# A nanobody against a Roseobacter DUF4123 protein

The nanobody covers a greasy patch of phenylalanine, leucine, valine and tyrosine side chains, with acidic residues along one stretch of its rim and basic residues along another. This surface belongs to a DUF4123 domain-containing protein from Roseobacter. All structures and binding outcomes here come from computation, not measurement.

Target sequence: MSNDLASLFPHDPVKAQRDDRLRTLLFDLPDTADGDPIRSYLLLDAAAAPEIATYALAFPEPASCLFDGDAYEDLADVAPWVIQIDPFGDALDWYLDRGWGQNWGVFVQTALPLARLKTRLKSHLYVSSEDQGKMFFKFYRPRTLRDYLHAFEPEQLSNFFFKLEAYVVEGADVNEAMKFSCDTEGSLLRETLNLRPDA

Starting nanobody: QVQLQESGGGLVQAGGSLRLSCAASRSTSRYFDVNWYRQPPGMQRELVATINLFGDTNYADSVKGRFTISRDRARNTVYLQMNSLKPEDTGVYYCNAEDYDFRSDTIDSYWGQGTQVTVSS

Predicted starting complex, target first:
């Protein structure tokens, strides 16, 4: 009688609907204009929860820390980590169960393979300001993306999104996602996506 | 609270060399970008050299090729090696650390009290 505990506890249909909508947003993607397939990657802030650095390399999915060398050795437990996710892979399941709505990280949509994506993302950790010189930019935090991208000049935005199609991030409400992208003129495009259309 | 102490300033003839040190009071060098500024007499403070947490360096044009910034993580100290010194390098040199607290959204900035460099012609 207890050989299937999952059948004894009803699943959360609200969470299931949210997860299905997120999977569609993340994986039902067009090719680039050049015909290259676009993938979704999960970019996590290890400082948000101790389990992130513990599990970042524990899944079958390819993953990498954005820090290398001495910075990796010293800071991996608070660093940004990127994971190549599958629609029904263990890494995405873990994140949807534990991390969504918890300010753990963002999704990045790109045709770049993981190694090239890592190099590109590293180049965004320091951004230039004509008034203040360089600034460390924690773009891998949902609140930071929501709060600061609008302040970038068009050239800065075009550079930030070069070879990166979009960022998808939790909204202020767990039933919303936000998608950020950049048009050809360097203007920020922002969409709010309802994860509970039946409510 | 981080405390920064500069040392290594002094009087030197043009063409000479000095090495400035910026020592931090705690094991904070793993989280800090470190910057050297200078304030020439009667002028505003200006950026001279930077080293970020990855070890990437940047220099003001007026000092490129003459100054080198480096970090010794074991001693919790950042150095500014100043070669081929000119009278226009005269000023008070300050180290500044920007603490990017990776567990919060805060950036704290710490300044040393400065060390005088005087380059005689």
């Amino acid at each position: 009688m207890s050989n299937d505990l999952a059948s004894l506890f009803p699943h959360d249909p609200v969470k299931a609907q949210r997860d299905d909508r997120l999977r569609t947003l993340l994986f039902d993607l067009p090719d680039t204009a050049d015909g290259d397939p676009i993938r979704s990657y999960l970019l996590l802030d290890a400082a948000a929860a101790p389990e992130i650095a513990t599990y970042a390399l524990a899944f079958p999915e390819p993953a990498s820390c954005l820090f290398d060398g001495d910075a990796y050795e010293d800071l991996a437990d608070v660093a940004p980590w990127v994971i190549q996710i599958d629609p029904f892979g263990d890494a995405l399941d873990w994140y949807l169960d534990r991390g969504w709505g918890q300010n753990w990280g963002v999704f990045v949509q790109t045709a770049l393979p993981l190694a090239r994506l890592k190099t590109r993302l590293k180049s965004h950790l320091y951004v230039s300001s004509e008034d203040q010189g360089k600034m460390f930019f924690k773009f891998y935090r949902p609140r930071t993306l929501r709060d600061y991208l609008h302040a970038f000049e068009p050239e800065q935005l075009s550079n930030f999104f070069f070879k990166l199609e979009a960022y998808v991030v939790e909204g202020a409400d767990v039933n919303e996602a936000m998608k950020f992208s950049c048009d050809t003129e360097g203007s920020l495009l922002r969409e709010t996506l309802n994860l509970r259309p039946d409510a | 609270q981080v405390q920064l102490q500069e040392s290594g300033g002094g009087l030197v003839q043009a063409g000479g060399s000095l090495r400035l040190s910026c020592a931090a009071s705690r094991s904070t060098s793993r989280y800090f970008d470190v910057n050297w500024y200078r304030q020439p007499p009667g002028m505003q403070r200006e950026l001279v050299a930077t080293i970020n947490l990855f070890g990437d360096t940047n220099y003001a044009d007026s000092v490129k090729g003459r100054f080198t910034i480096s970090r010794d993580r074991a001693r919790n100290t950042v150095y500014l090696q100043m070669n081929s010194l000119k009278p226009e390098d005269t000023g008070v040199y300050y180290c500044n650390a920007e603490d990017y607290d990776f567990r919060s959204d805060t950036i704290d900035s710490y300044w040393g009290q400065g060390t005088q460099v005087t380059v005689s012609s």

Numbering is sequential along each chain, with no antibody scheme. Every replacement is in the nanobody, and each candidate is built on and compared with the running best, initially the starting design.

## Asn52Leu/Asp101Asn/Phe102Trp

This candidate is predicted to impair binding severely. In the starting design, CDR2's Asn52 rests against target Tyr126, and CDR3's Asp101 makes a backbone hydrogen bond with target Lys138. Phe102 nestles among the target's Phe67, Leu75, Val78 and Phe136. Tryptophan may be too bulky there, but the candidate cannot be placed reliably, so the cause stays open.

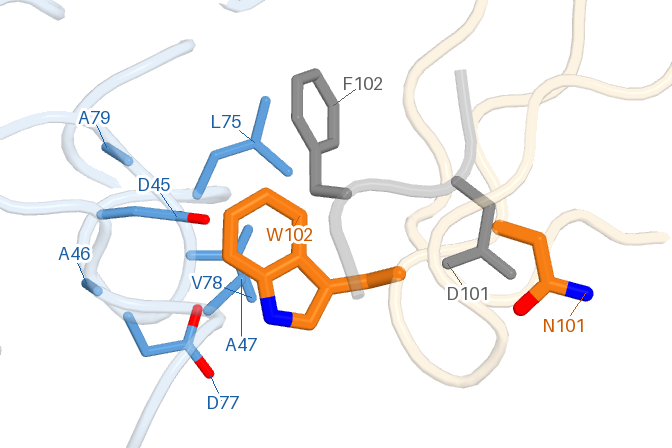
Phe102Trp and Asp101Asn overlaid on the earlier pose near target Leu75, Asp77 and Val78, with old side chains gray, new ones orange and target residues blue. Each close-up shows one of several predicted models, with close polar atoms joined by dashes; some don't hold up in repeat predictions, and the text doesn't count them.

## Asp99Pro/Arg103Tyr

The pair is predicted to impair binding, and its pose is uncertain. Asp99 has no lasting target contact, whereas Arg103 forms a salt bridge with target Asp77 and leans on Val78. Tyrosine cannot supply that charge, and proline may also distort CDR3.

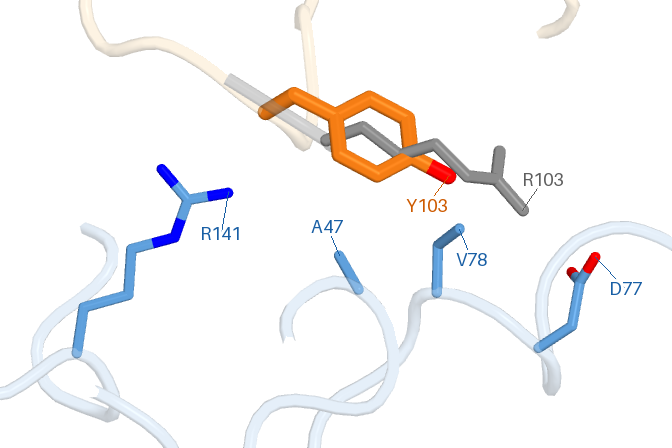
Arg103Tyr with target Asp77, Val78 and Arg141.

## Phe54Met/Asp105Gln

Binding is predicted to be badly impaired, with no dependable pose. Phe54 ordinarily lies against target Phe67, Ala71, Leu125 and Tyr126, while Asp105 pairs with target Arg141. Methionine is greasy but floppy and glutamine is uncharged, so either could contribute.

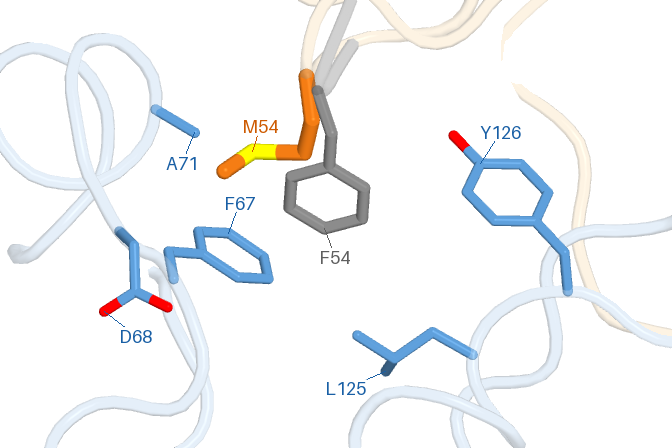
Phe54Met overlaid on the earlier pose, with target Phe67, Leu125 and Tyr126.

## Asp33Thr/Phe102Ile/Arg103Val

Together these are predicted to impair binding greatly, and the placement is unreliable. They remove CDR1's Asp33, which hydrogen-bonds to target Tyr126, along with the ring at 102 and the charge facing target Asp77. Short branched side chains probably cannot reach as far as the CDR3 originals.

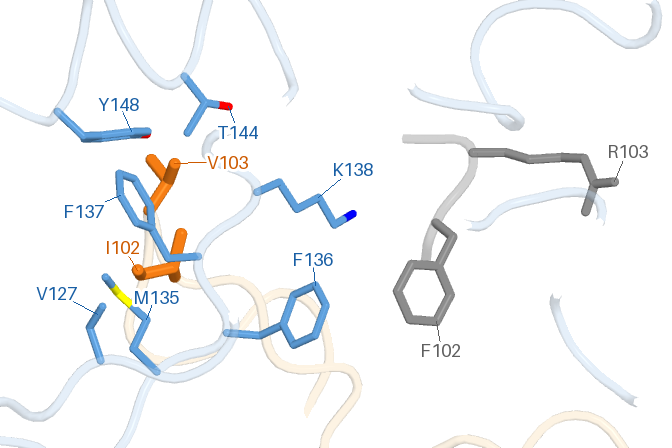
Phe102Ile and Arg103Val overlaid on the earlier pose, with target Phe136, Phe137 and Lys138.

## Asn52Asp/Tyr100Phe/Asp105Ser

Here the replacements are predicted to impair binding sharply, without a trustworthy pose. Phenylalanine retains the ring that Tyr100 sets against target Phe136. Likelier liabilities are a new charge beside target Tyr126 and the loss of Asp105's attraction to target Arg141.

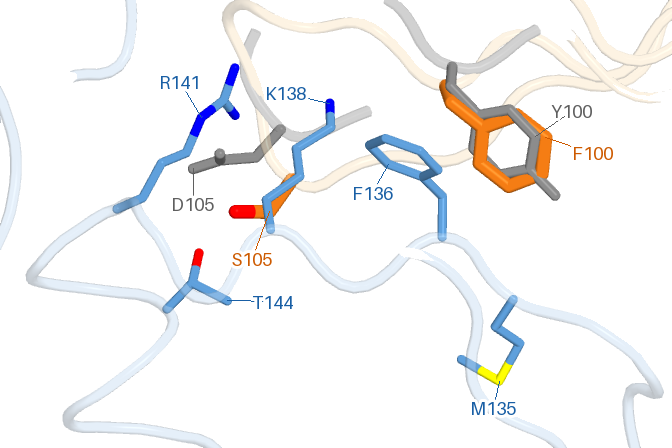
Tyr100Phe and Asp105Ser with target Phe136, Lys138 and Arg141.

## Leu53Ile/Tyr100Met

This candidate is predicted to improve binding and becomes the running best. Leu53 sits against target Phe67 and Leu75; isoleucine only brushes them, along with Ala71, Tyr126 and Phe136. Met100 keeps the tyrosine's contact with target Phe136, so a ring seems unnecessary there. These contacts do not readily explain the gain.

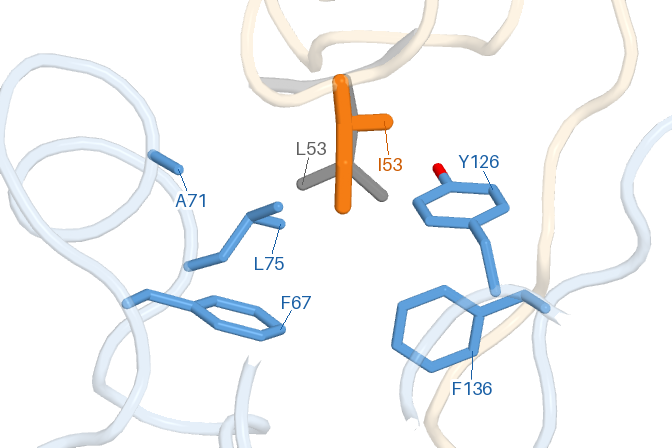
Leu53Ile with target Phe67, Leu75, Tyr126 and Phe136.

## Phe54Leu/Ser104Thr

Predicted binding stays about the same, so neither replacement is kept. Leu54 holds target Phe67, Leu125 and Tyr126 but gives up Ala71 and Phe136. Thr104 loses serine's backbone hydrogen bonds to target Lys138 and Arg141, and other CDR3 contacts slip. Possibly in compensation, Ile53 gains a backbone hydrogen bond with target Tyr126, and Asp105 a salt bridge with target Lys138.

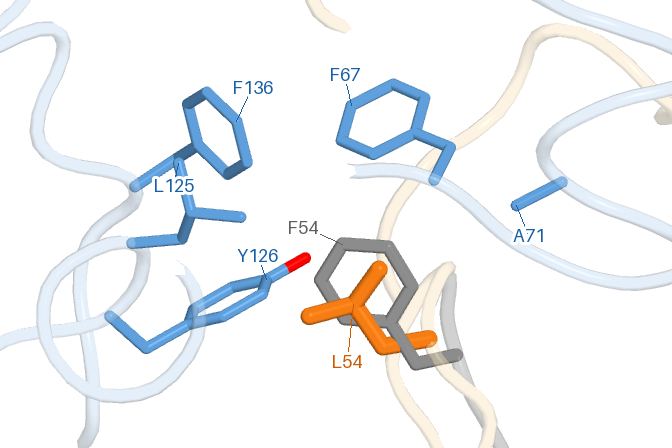
Phe54Leu with target Phe67, Ala71, Leu125 and Tyr126.

## Tyr31Thr/Asn52Leu/Phe54Tyr

The trio is predicted to impair binding heavily and finds no convincing placement. CDR1's Tyr31 only grazes target Asp74 in the running best, so suspicion falls more on CDR2. There Asn52 loses its amide beside target Tyr126, and Tyr54 brings a hydroxyl to a largely nonpolar site.

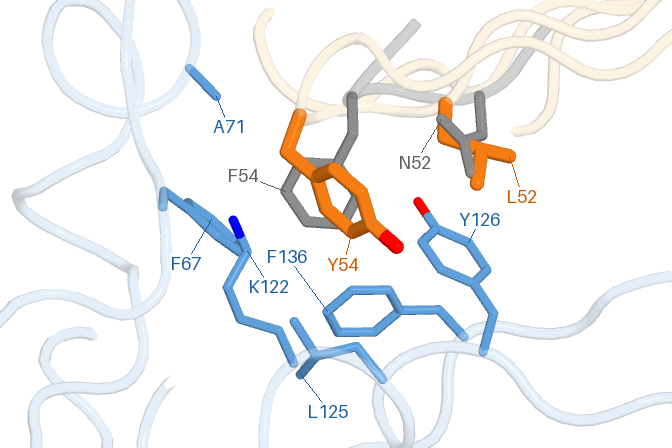
Phe54Tyr and Asn52Leu with target Phe67, Leu125 and Tyr126.

## Tyr31Ala/Ile53Thr/Phe102Tyr

A large impairment of binding is predicted, and the pose is in doubt. Besides trimming Tyr31, this puts hydroxyls at 53 and 102, both of which face target Phe67 and Leu75. Burying polar groups without partners is costly, which may be the trouble.

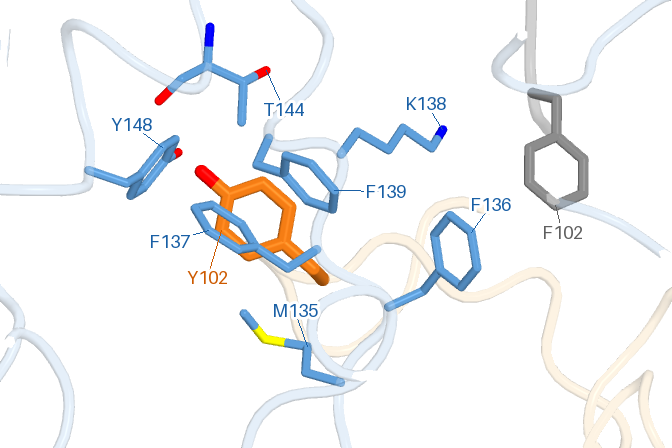
Phe102Tyr overlaid on the earlier pose, with target Phe136, Phe137 and Lys138.

## Tyr31Lys/Phe54Tyr/Asp105Ser

These replacements are predicted to impair binding greatly, leaving the pose unresolved. Lysine might have suited target Asp74, but it arrives with a hydroxyl near target Leu125 and without the acid that pairs with target Arg141. Their effects cannot be separated.

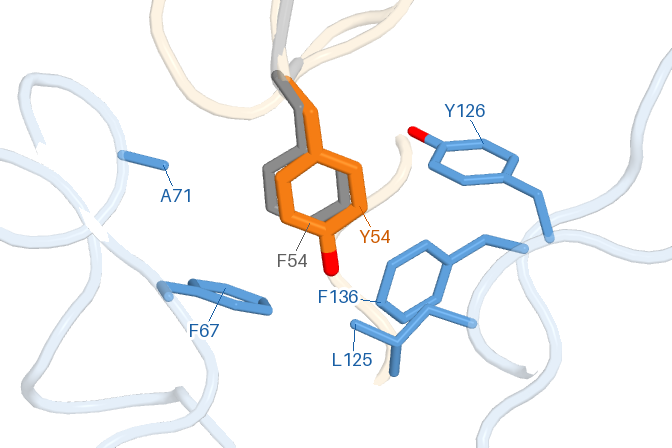
Phe54Tyr with target Phe67, Ala71, Leu125 and Tyr126.

## Val34Thr/Phe54Leu

Binding is predicted to be essentially unchanged, and the running best stands. Position 34 has no stable target contact as either residue. Leu54 again keeps target Phe67, Leu125 and Tyr126, while Ile53 picks up Phe136 and the backbone bond to Tyr126. The site apparently accepts an aliphatic side chain.

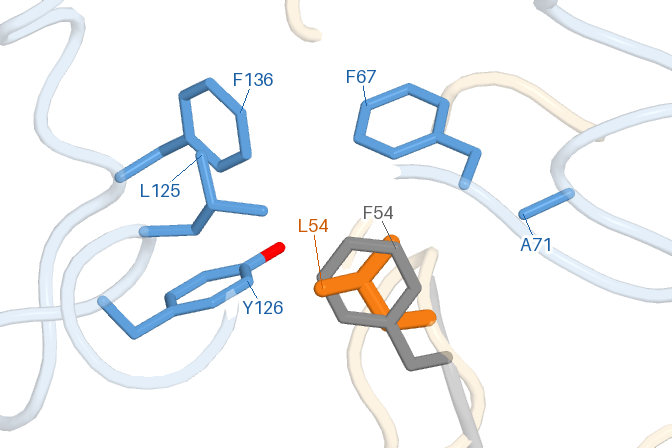
Phe54Leu with target Phe67, Leu125, Tyr126 and Phe136.

## Tyr31Asp/Phe54His

This pair is predicted to impair binding severely, with no credible pose. Asp31 could repel target Asp74, and histidine offers a polar ring where Phe54 meets target Phe67 and Leu125. Both are plausible mismatches.

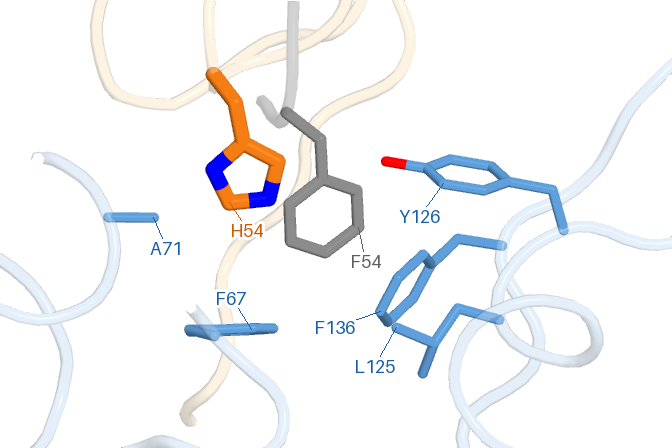
Phe54His with target Phe67, Ala71, Leu125 and Tyr126.

## Ile53Phe/Phe54Leu

Little change in binding is predicted, and the pair is not kept. Phe53 presses against target Phe67, Leu75, Tyr126 and Phe136, which isoleucine only skims, while Leu54 again gives up Ala71 and Phe136. The nanobody's framework Arg73 also gains a salt bridge with target Glu73. Fuller packing at 53 thus brings no evident net benefit.

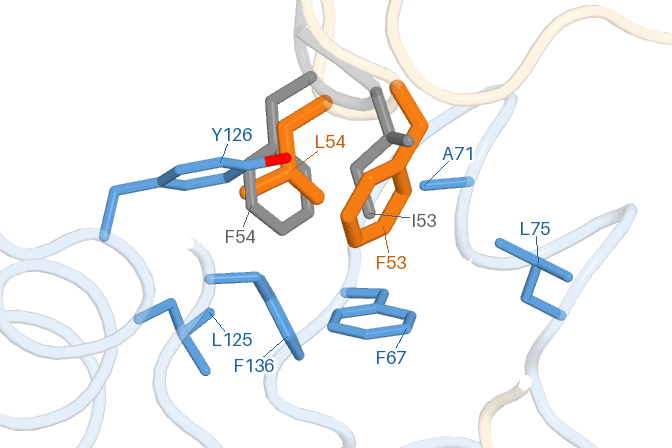
Ile53Phe and Phe54Leu with target Phe67, Leu75, Tyr126 and Phe136.

## Arg30Met/Phe102Ile

The candidate is predicted to impair binding greatly. Met30 loses arginine's contact with target Leu75. Ile102 keeps target Val78 and the backbone hydrogen bond to Arg141, but lets go of Phe67, Leu75, Phe136 and Lys138. Arg103's salt bridge to target Asp77 disappears too. An underfilled hydrophobic centre is the likeliest explanation, though Met30 may share responsibility.

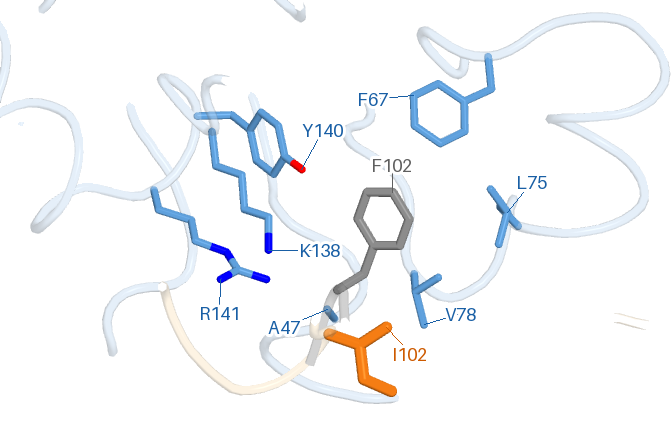
Phe102Ile with target Phe67, Leu75, Val78 and Arg141.

## Tyr31Phe/Phe32Leu/Phe54Leu

This combination is predicted to improve binding greatly and becomes the running best. Phe31 has no persistent target contact. Leu32, unlike the phenylalanine before it, engages the target, meeting Phe136 and making a backbone hydrogen bond with Tyr126. Leu54 lies against target Phe67, Lys122, Leu125 and Tyr126.

Nearby, Ser27 gains a hydrogen bond to target Asp74, Ser29 reaches target Asp70, and Ile53 makes its backbone bond with target Tyr126. Asp33 leaves that tyrosine and pairs with target Lys134, while framework Arg73 loses a salt bridge to target Asp70. Since earlier candidates carrying Phe54Leu came out level, a reseating of CDR1 probably matters, but no single replacement can take the credit.

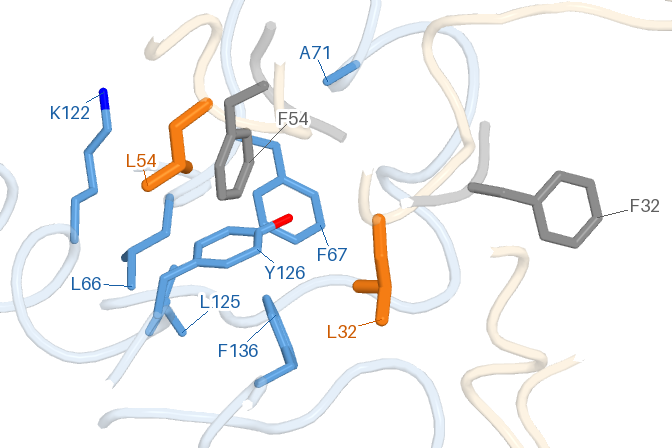
Phe32Leu and Phe54Leu with target Phe67, Lys122, Tyr126 and Phe136.

## Ser29Arg/Asp33Asn

Binding is predicted to be strongly impaired. Despite its complementary charge, Arg29 loses serine's contact with target Asp70. Asn33 forfeits the salt bridge to target Lys134 and merely grazes Tyr126. Ser27 and Arg30 also release target Asp74 and Leu75 respectively, suggesting that CDR1 loosens.

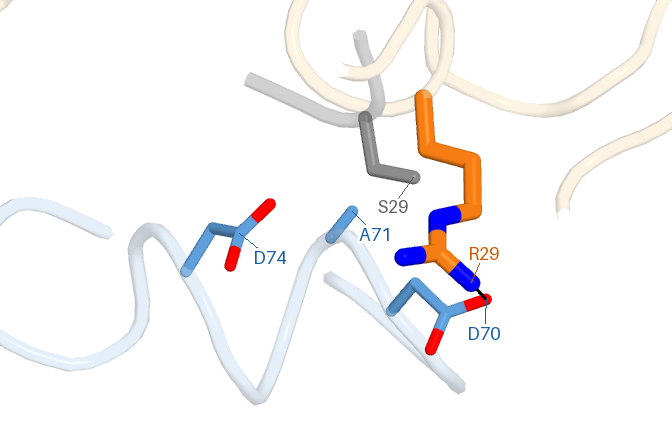
Ser29Arg with target Asp70, Ala71 and Asp74.

## Ser29Met/Asp33Asn/Asp105Glu

These are predicted to impair binding sharply. Met29 spreads across target Asp70, Ala71 and Asp74, but Asn33 again cannot form the salt bridge to target Lys134. Glu105 pairs with target Arg141 alone, whereas aspartate also holds Lys138. Both candidates carrying Asp33Asn fare poorly, which implicates that charge without isolating it.

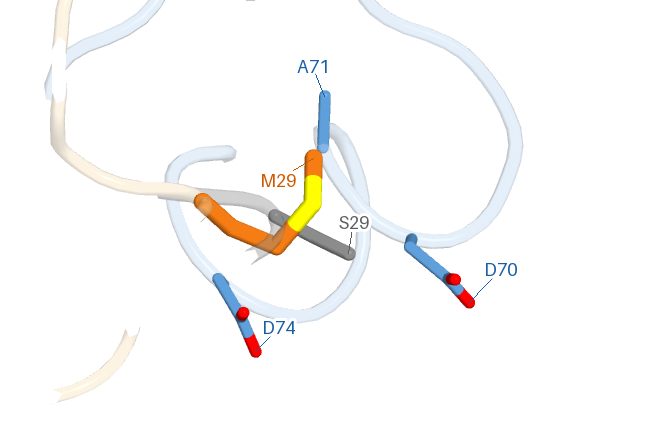
Ser29Met with target Asp70, Ala71 and Asp74.

## What this target wants

The overall best carries Tyr31Phe/Phe32Leu/Leu53Ile/Phe54Leu/Tyr100Met. It is predicted to bind far better than the starting nanobody, with a confidently modelled interface.

Final nanobody: QVQLQESGGGLVQAGGSLRLSCAASRSTSRFLDVNWYRQPPGMQRELVATINILGDTNYADSVKGRFTISRDRARNTVYLQMNSLKPEDTGVYYCNAEDMDFRSDTIDSYWGQGTQVTVSS

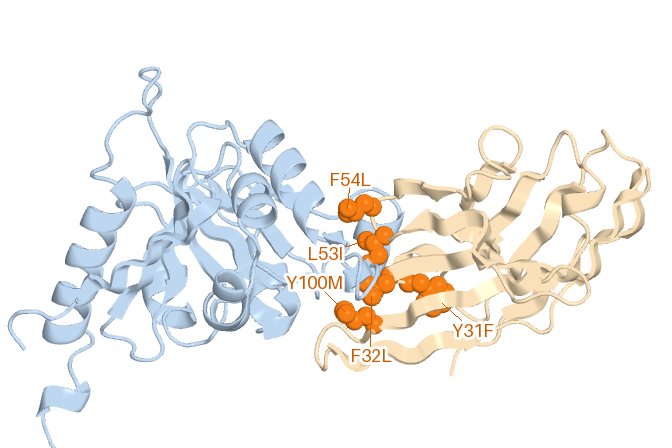
The final complex, with the target pale blue, the nanobody pale orange and side chains that differ from the start as orange spheres.

The predictions favor a nonpolar centre. The nanobody's Phe102 spans target Phe67, Leu75, Val78 and Phe136, and every candidate replacing it does much worse, though always alongside other changes. Positions 53 and 54 suit hydrophobic residues, with isoleucine and leucine in the best design and phenylalanine tolerated. Leu32 and Met100 cover target Phe136, while backbone hydrogen bonds tie nanobody positions 32 and 53 to target Tyr126, beside the retained Asn52.

At the rim, the predictions favor matched charges: Asp33 for target Lys134, Asp105 for target Lys138 and Arg141, Arg103 for target Asp77, and framework Arg73 for target Asp74. The nanobody's Ser27, Ser29 and Arg30 line the acidic edge.

As far as combined replacements can show, the things to avoid are polar side chains at 53, 54 or 102, resizing Phe102, and neutralizing 33, 103 or 105. Extra contact alone does not ensure better predicted binding.